Client: The target is a cupin from the Terrabacteria group. What chemical problem does its site pose?

Consultant: A binder must satisfy an exposed strand edge and a patch where aromatic rings, histidines and charged groups lie close together. The structures and binding effects here are all computed and would need experiments to confirm.

Client: The target sequence is: MIARLALERSPERSLRDAGLNPQRWSAGPHAVFAPHSHAHNKRLFVLRGRIRFNDEWLEAPDGIRIPAGFEHSAVAGDHGVECIEAFEERR

The starting minibinder, our first template, is: MEKVILKVGKHEIIVELKKISKNTLRLKIIDPNGNSKSMKIDVDGDDPHVTVEEISEKIFSDFSTEELDELNDKVEEEASKAMGRKLDLDIIPG

Modelled complex:
């Protein structure tokens, strides 16, 4: 189940303070991310724009934790999206 | 431009790589059904930045979680070779 993350500092600082290695990424308007899952827990924060994960829209600075094995899909908003994310285990 | 054929589980995929500059790589992955995903990878600085330029809605639809993880490992290895340095990339962001 996707869980909302509380944010006390910037998204990048939050991820680095947890000992993770963040990656920024962006996508254009309406980009569709087909249903999939990951082998590791993932934390993701929106930096700009909007994106919908399953039935939940996110905007900056919203954050989520996606559990390992949890199937999800996503769709970028009308103005695209930029995110920063990290797996909780190193790849 | 280079093309590499990779085996990931039972799938055979095509990876096209083009080094644009010292710190920029363009990458396109084509799955067995002809779906594709293209992205630009910028590694200038401490963190990589991935720009998803084009993505087929059904890319990797037949891949298991384990196959996606293997895919990421193998594509990351090819990207590292193309750039001449070890990269730590998630090529399936989101």
């Amino acid at each position: 189940m996707i869980a909302r993350l509380a944010l006390e500092r910037s998204p990048e600082r939050s991820l680095r303070d947890a000992g993770l290695n963040p990656q920024r990424w962006s996508a254009g308007p309406h980009a569709v991310f087909a249903p999939h899952s990951h082998a590791h827990n993932k934390r993701l924060f929106v930096l700009r724009g909007r994106i919908r994960f399953n039935d939940e829209w996110l905007e900056a600075p919203d954050g989520i934790r996606i559990p390992a094995g949890f199937e999800h899909s996503a769709v970028a908003g009308d103005h695209g999206v930029e995110c920063i994310e990290a797996f909780e285990e190193r790849r | 431009m280079e093309k590499v054929i990779l085996k990931v589980g039972k799938h055979e995929i095509i990876v096209e790589l083009k080094k644009i500059s010292k710190n920029t790589l363009r990458l396109k992955i084509i799955d067995p059904n002809g779906n594709s995903k293209s992205m630009k990878i910028d590694v200038d600085g401490d963190d990589p930045h991935v720009t998803v330029e084009e993505i087929s809605e059904k890319i990797f639809s037949d891949f298991s979680t384990e196959e996606l993880d293997e895919l990421n490992d193998k594509v990351e290895e090819e990207a590292s070779k193309a750039m001449g340095r070890k990269l730590d990339l998630d090529i399936i962001p989101g």

Binder Ile59, in a loop, grazes target Ala34. Would Ile59Phe give a firmer hold?

Consultant: No, the predicted hold is about as firm as before. The ring also only grazes Ala34, so its bulk apparently adds little.

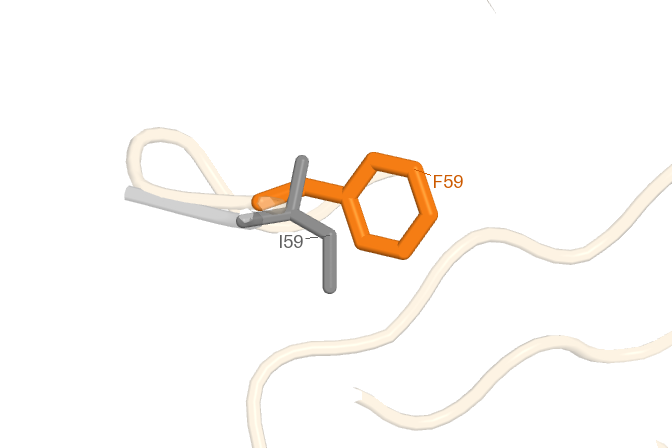
Ile59Phe, old side chain gray and new orange, with no target residue (blue in other close-ups) near enough to draw. These views use one predicted model apiece and draw its polar contacts as dashes; only those that persist from model to model count as bonds in the text.

Client: The binder's terminal Gly94 hydrogen-bonds through its backbone to target His36, His38, His72 and Glu85. Does Gly94Lys strengthen binding?

Consultant: No, predicted binding gets much weaker. Lysine packs against target Trp25 and Phe33 and pairs with Glu85, but binder Asp90 loses its salt bridge to target Lys42, and binder Pro93 leaves Trp25. The long, charged chain probably displaces the tail.

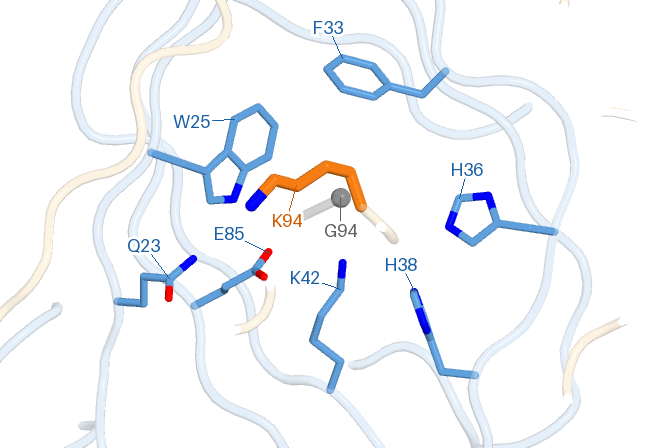
Gly94Lys with target Trp25, Phe33, Lys42 and Glu85.

Client: Binder His49, on the contacting strand, rests against target Arg24 and Trp25. Give me a call on His49Phe: keep, cut or indifferent?

Consultant: Indifferent; predicted binding is flat. Phenylalanine adds contact with target Ser26 and Glu82, but these polar neighbors may offer a greasy ring little.

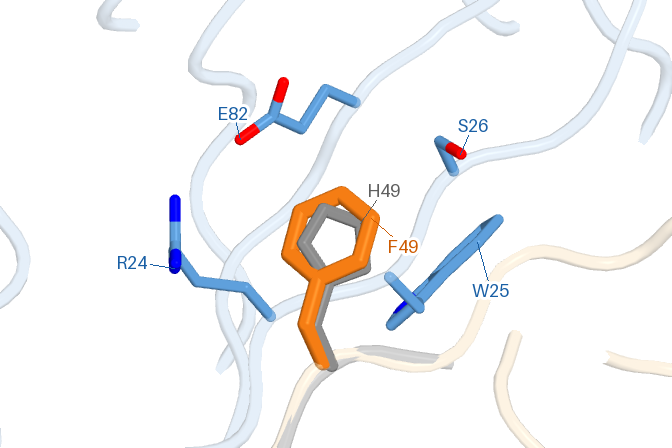
His49Phe with target Arg24, Trp25, Ser26 and Glu82.

Client: Binder Leu89, in the tail, brushes target Gln23 and Arg91. Is Leu89Thr worth synthesizing for tighter binding?

Consultant: No, it is predicted to bind far worse. Threonine hydrogen-bonds to Gln23, but binder Asp88, Asp90 and Gly94 lose links to target Arg90, Lys42 and Glu85, respectively. Leucine may help position the tail.

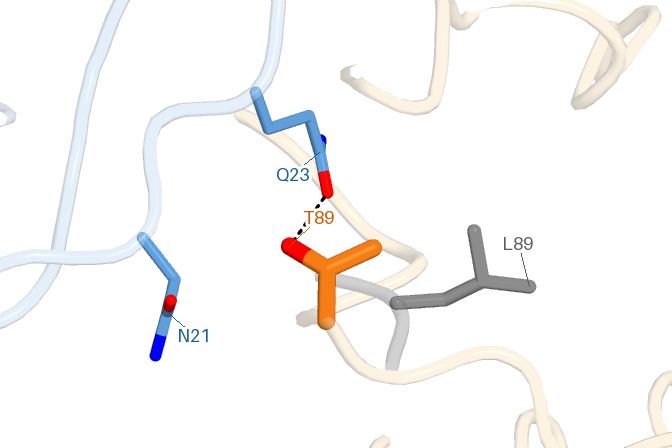
Leu89Thr with target Asn21 and Gln23.

Client: Binder Val50 touches target Gln23 and pairs backbones with Arg24 and Ser26. Would Val50Phe hold more firmly?

Consultant: No, far less firmly in the model. Those contacts persist and the ring reaches target Trp25, so the contacts don't explain the loss. Crowding is possible.

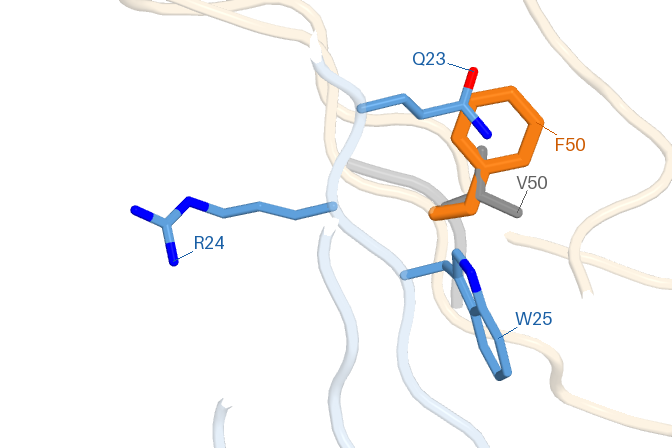
Val50Phe with target Gln23, Arg24 and Trp25.

Client: Binder Pro93 lies against target Trp25. Does Pro93Arg strengthen binding?

Consultant: No, predicted binding weakens sharply, and the complex has no reliable modelled arrangement. A long, positive side chain may suit this aromatic spot poorly.

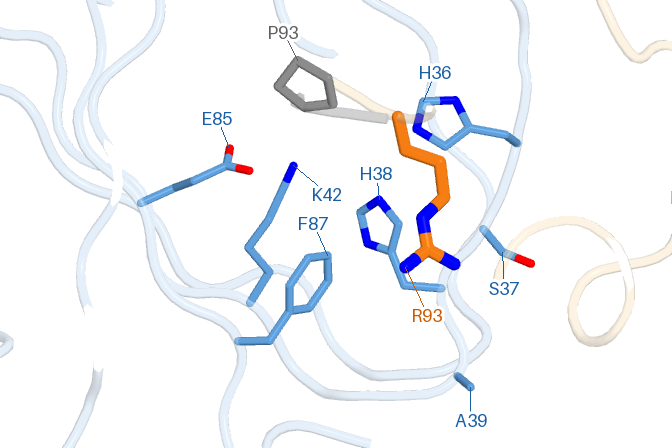
Pro93Arg with target His36, His38, Lys42 and Glu85.

Client: Binder Glu57, in a loop, leans on target Val32. Your call on Glu57Gln?

Consultant: Cut; predicted binding worsens greatly. Glutamine makes no lasting target contact, and binder Asp88 and Gly94 lose their links to target Arg90 and Glu85. Why removing this charge has such reach is unclear.

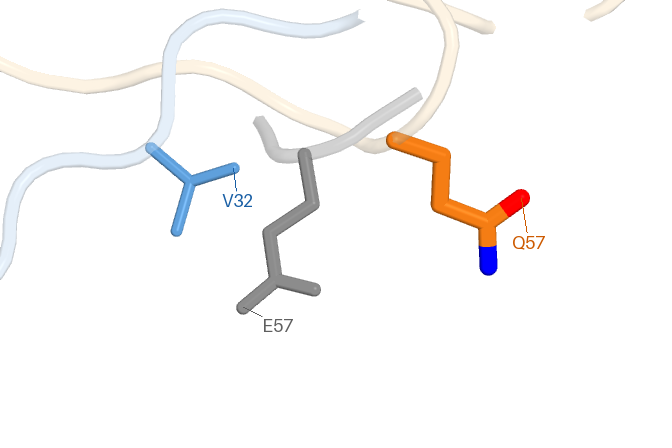
Glu57Gln with target Val32.

Client: Binder Ile92 skims target His36, His38 and Lys42. Is Ile92His worth making?

Consultant: No, it is expected to bind worse. Histidine packs against His36, but perhaps a polar ring supports the tail less well than isoleucine.

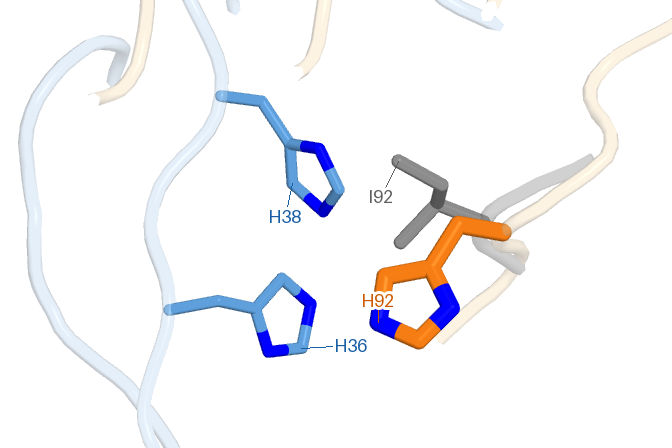
Ile92His with target His36 and His38.

Client: Binder Ile55, on the strand, packs against target Phe33. Would Ile55Phe grip more firmly?

Consultant: No, the predicted grip is weaker. The ring lies on target Ala31 and Val32 instead, suggesting it cannot fit where isoleucine meets Phe33.

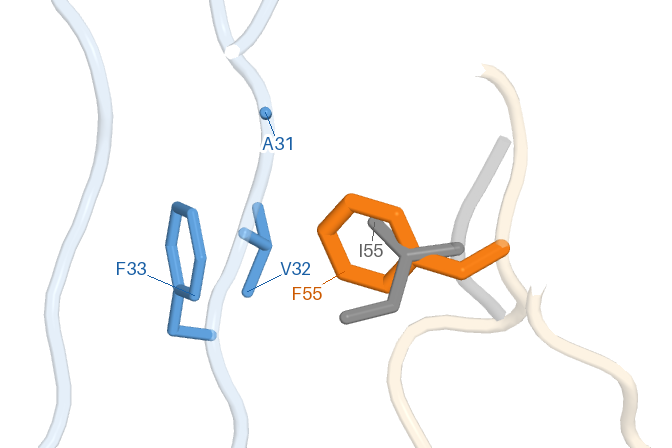
Ile55Phe with target Ala31, Val32 and Phe33.

Client: Back to binder Leu89, lightly touching target Gln23 and Arg91. Does Leu89Ile strengthen binding?

Consultant: No, predicted binding stays roughly where it was. Isoleucine still brushes Gln23, and its similar size and greasiness probably preserve leucine's role.

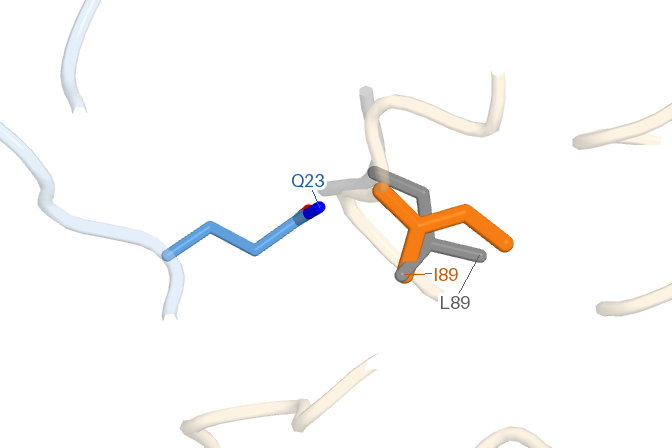
Leu89Ile with target Gln23.

Client: Binder Asn72, on the helix, rests against target Arg91. Keep or cut Asn72Ser?

Consultant: Cut; predicted binding worsens. Serine seems too short to maintain that contact, and binder Asp88 loses its salt bridge to target Arg90.

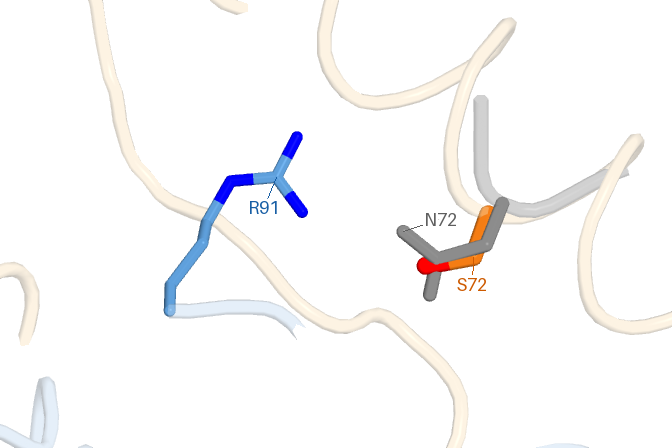
Asn72Ser with target Arg91.

Client: With binder Leu89 just reaching target Gln23 and Arg91, is Leu89Phe worth synthesizing?

Consultant: No, it is predicted to bind much worse. The ring is no better engaged, and binder Asp90 loses target Lys42. Together, the variants suggest this position needs a medium-sized aliphatic side chain to shape the tail.

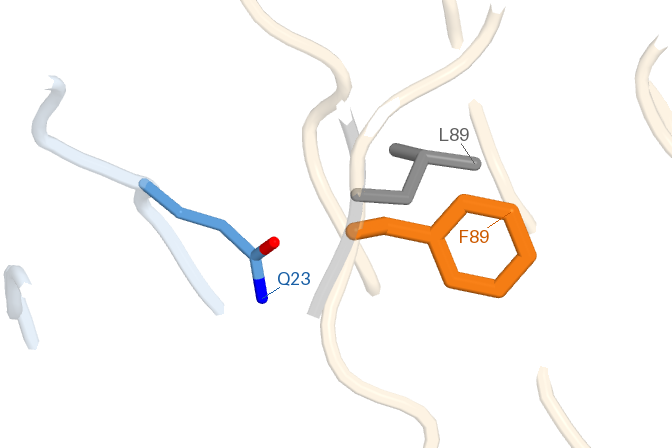
Leu89Phe with target Gln23.

Client: Binder Pro48 touches target Gln23 and pairs backbones with Arg24. Would Pro48Ile hold more firmly?

Consultant: Yes, more firmly in the model, so it enters the template. Both contacts remain, and binder Ile92 gains a backbone hydrogen bond to target Lys42. Isoleucine generally suits strands better than proline, which may explain the gain.

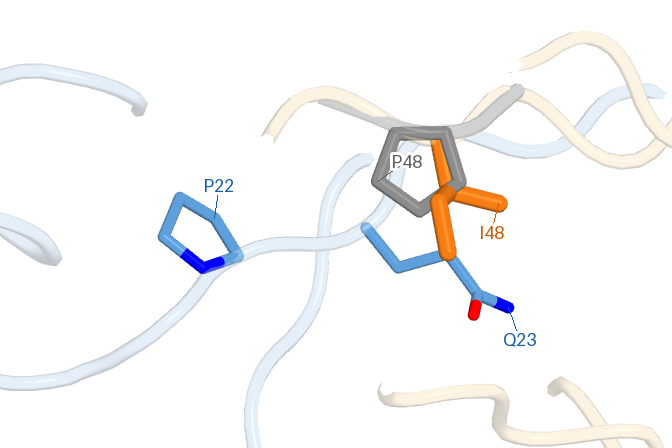
Pro48Ile with target Pro22 and Gln23.

Client: In this template, binder Pro93 still meets target Trp25. Does Pro93Leu strengthen binding?

Consultant: Yes, predicted binding strengthens, and the mutation joins Pro48Ile. Leucine keeps the Trp25 contact, while the hydrogen bond to target Lys42 passes from binder Ile92 to Gly94. A freer backbone may let the tail settle, with a side chain that, unlike arginine, stays nonpolar.

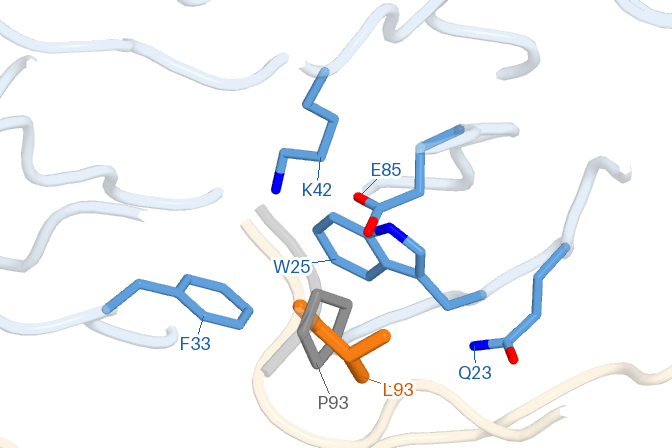
Pro93Leu with target Trp25, Phe33 and Lys42.

Client: Binder Asp90 hydrogen-bonds through its backbone to target Gln23, touches Phe87 and sits near the like-charged Glu85. Your call on Asp90Asn?

Consultant: Indifferent; predicted binding is flat. Asparagine keeps Gln23 and Phe87, removes the repulsion and hydrogen-bonds to target Arg91. Losing a negative charge near the target's basic residues may offset those gains.

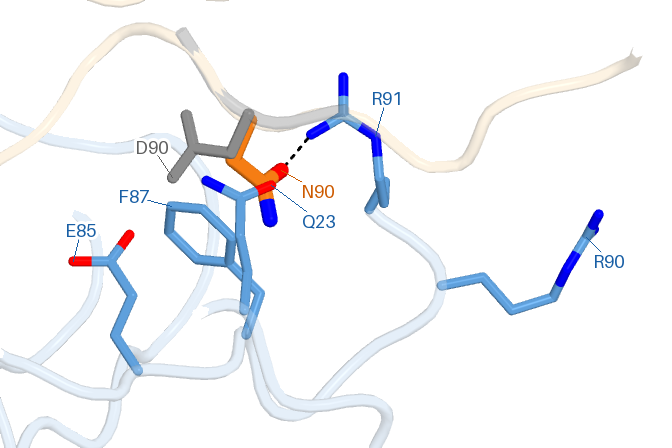
Asp90Asn with target Gln23, Glu85, Phe87 and Arg91.

Client: The backbone of binder Gly94 now bonds to target His36, His38, Lys42 and His72. Is Gly94Ala worth making?

Consultant: Yes, it is predicted to bind better and joins the template. Alanine packs against target Trp25, Phe33 and Phe53, with backbone bonds to His72 and Glu85. A methyl group apparently fills an aromatic pocket that accommodates lysine poorly.

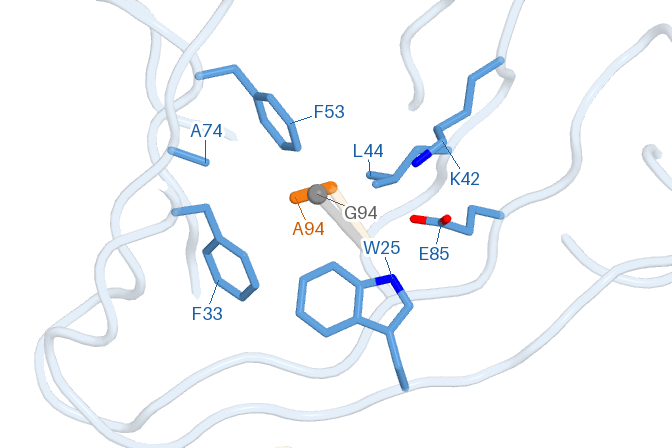
Gly94Ala with target Trp25, Phe33, Phe53 and Glu85.

Client: Binder Leu68, on the helix, grazes target His36 and Ser37. Would Leu68Arg hold more firmly?

Consultant: No, about as firmly as before in the model. Arginine hydrogen-bonds to target Pro35's backbone and lies against His36, but that bond may merely replace one to water.

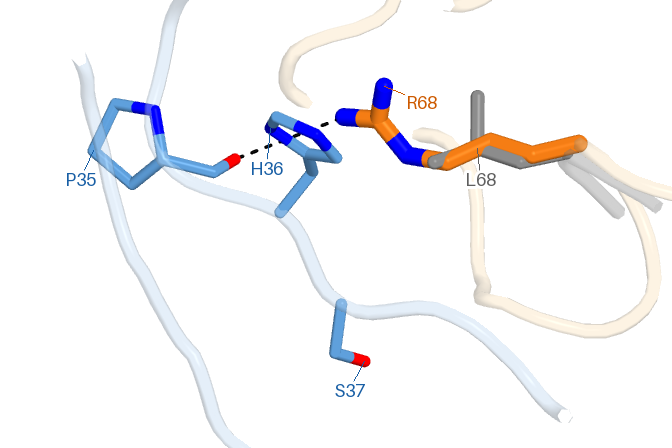
Leu68Arg with target Pro35, His36 and Ser37.

Client: Binder Ile59 still just brushes target Ala34. Does Ile59Lys strengthen binding?

Consultant: No, predicted binding gets far weaker. Lysine only skims target Ala34, Pro35 and Glu71. The tail gains contacts, but binder Ile48 loses target Gln23 and its backbone pairing with Arg24. Since phenylalanine was tolerated, a nonpolar residue here may help keep the binder seated.

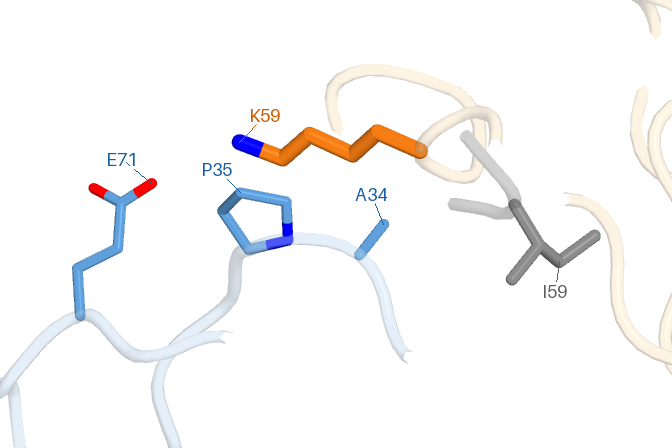
Ile59Lys with target Ala34, Pro35 and Glu71, the old binder laid onto the new pose.

Client: Which design comes out best?

Consultant: The one carrying Pro48Ile, Pro93Leu and Gly94Ala. It is predicted to bind far better than the start, with a confidently modelled interface.

Its sequence is: MEKVILKVGKHEIIVELKKISKNTLRLKIIDPNGNSKSMKIDVDGDDIHVTVEEISEKIFSDFSTEELDELNDKVEEEASKAMGRKLDLDIILA

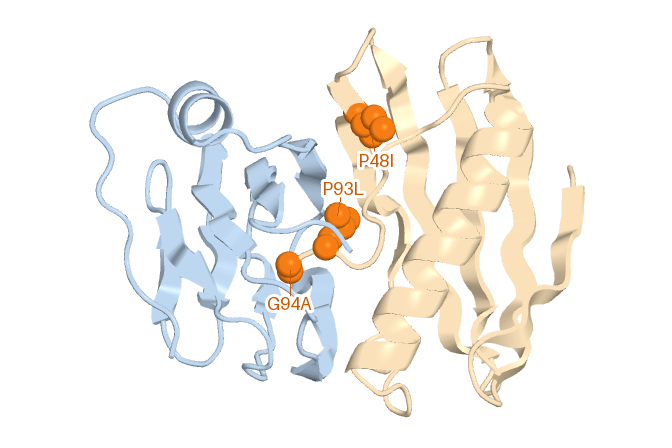
The final complex, target pale blue and binder pale orange, with mutated side chains as orange spheres.

Client: So what does this target want from a binder?

Consultant: The predictions favor a strand paired with target Arg24 and Ser26 through binder Ile48, Val50 and Val52, with Ile55 against target Phe33. They also favor a nonpolar tail end, with Leu93 on target Trp25 and a small Ala94 in the aromatic pocket, its backbone bonded to target His72 and Glu85.

Around these, binder Asp47, Asp73 and Asp88 pair with target Arg16, Arg91 and Arg90, respectively, though none was varied. The models favor retaining binder Glu57, Asn72 and Ile92, a nonpolar residue at 59, and leucine or isoleucine at 89. They argue against phenylalanine at 50, 55 or 89 and long positive side chains at 59, 93 or 94, even where these add contacts.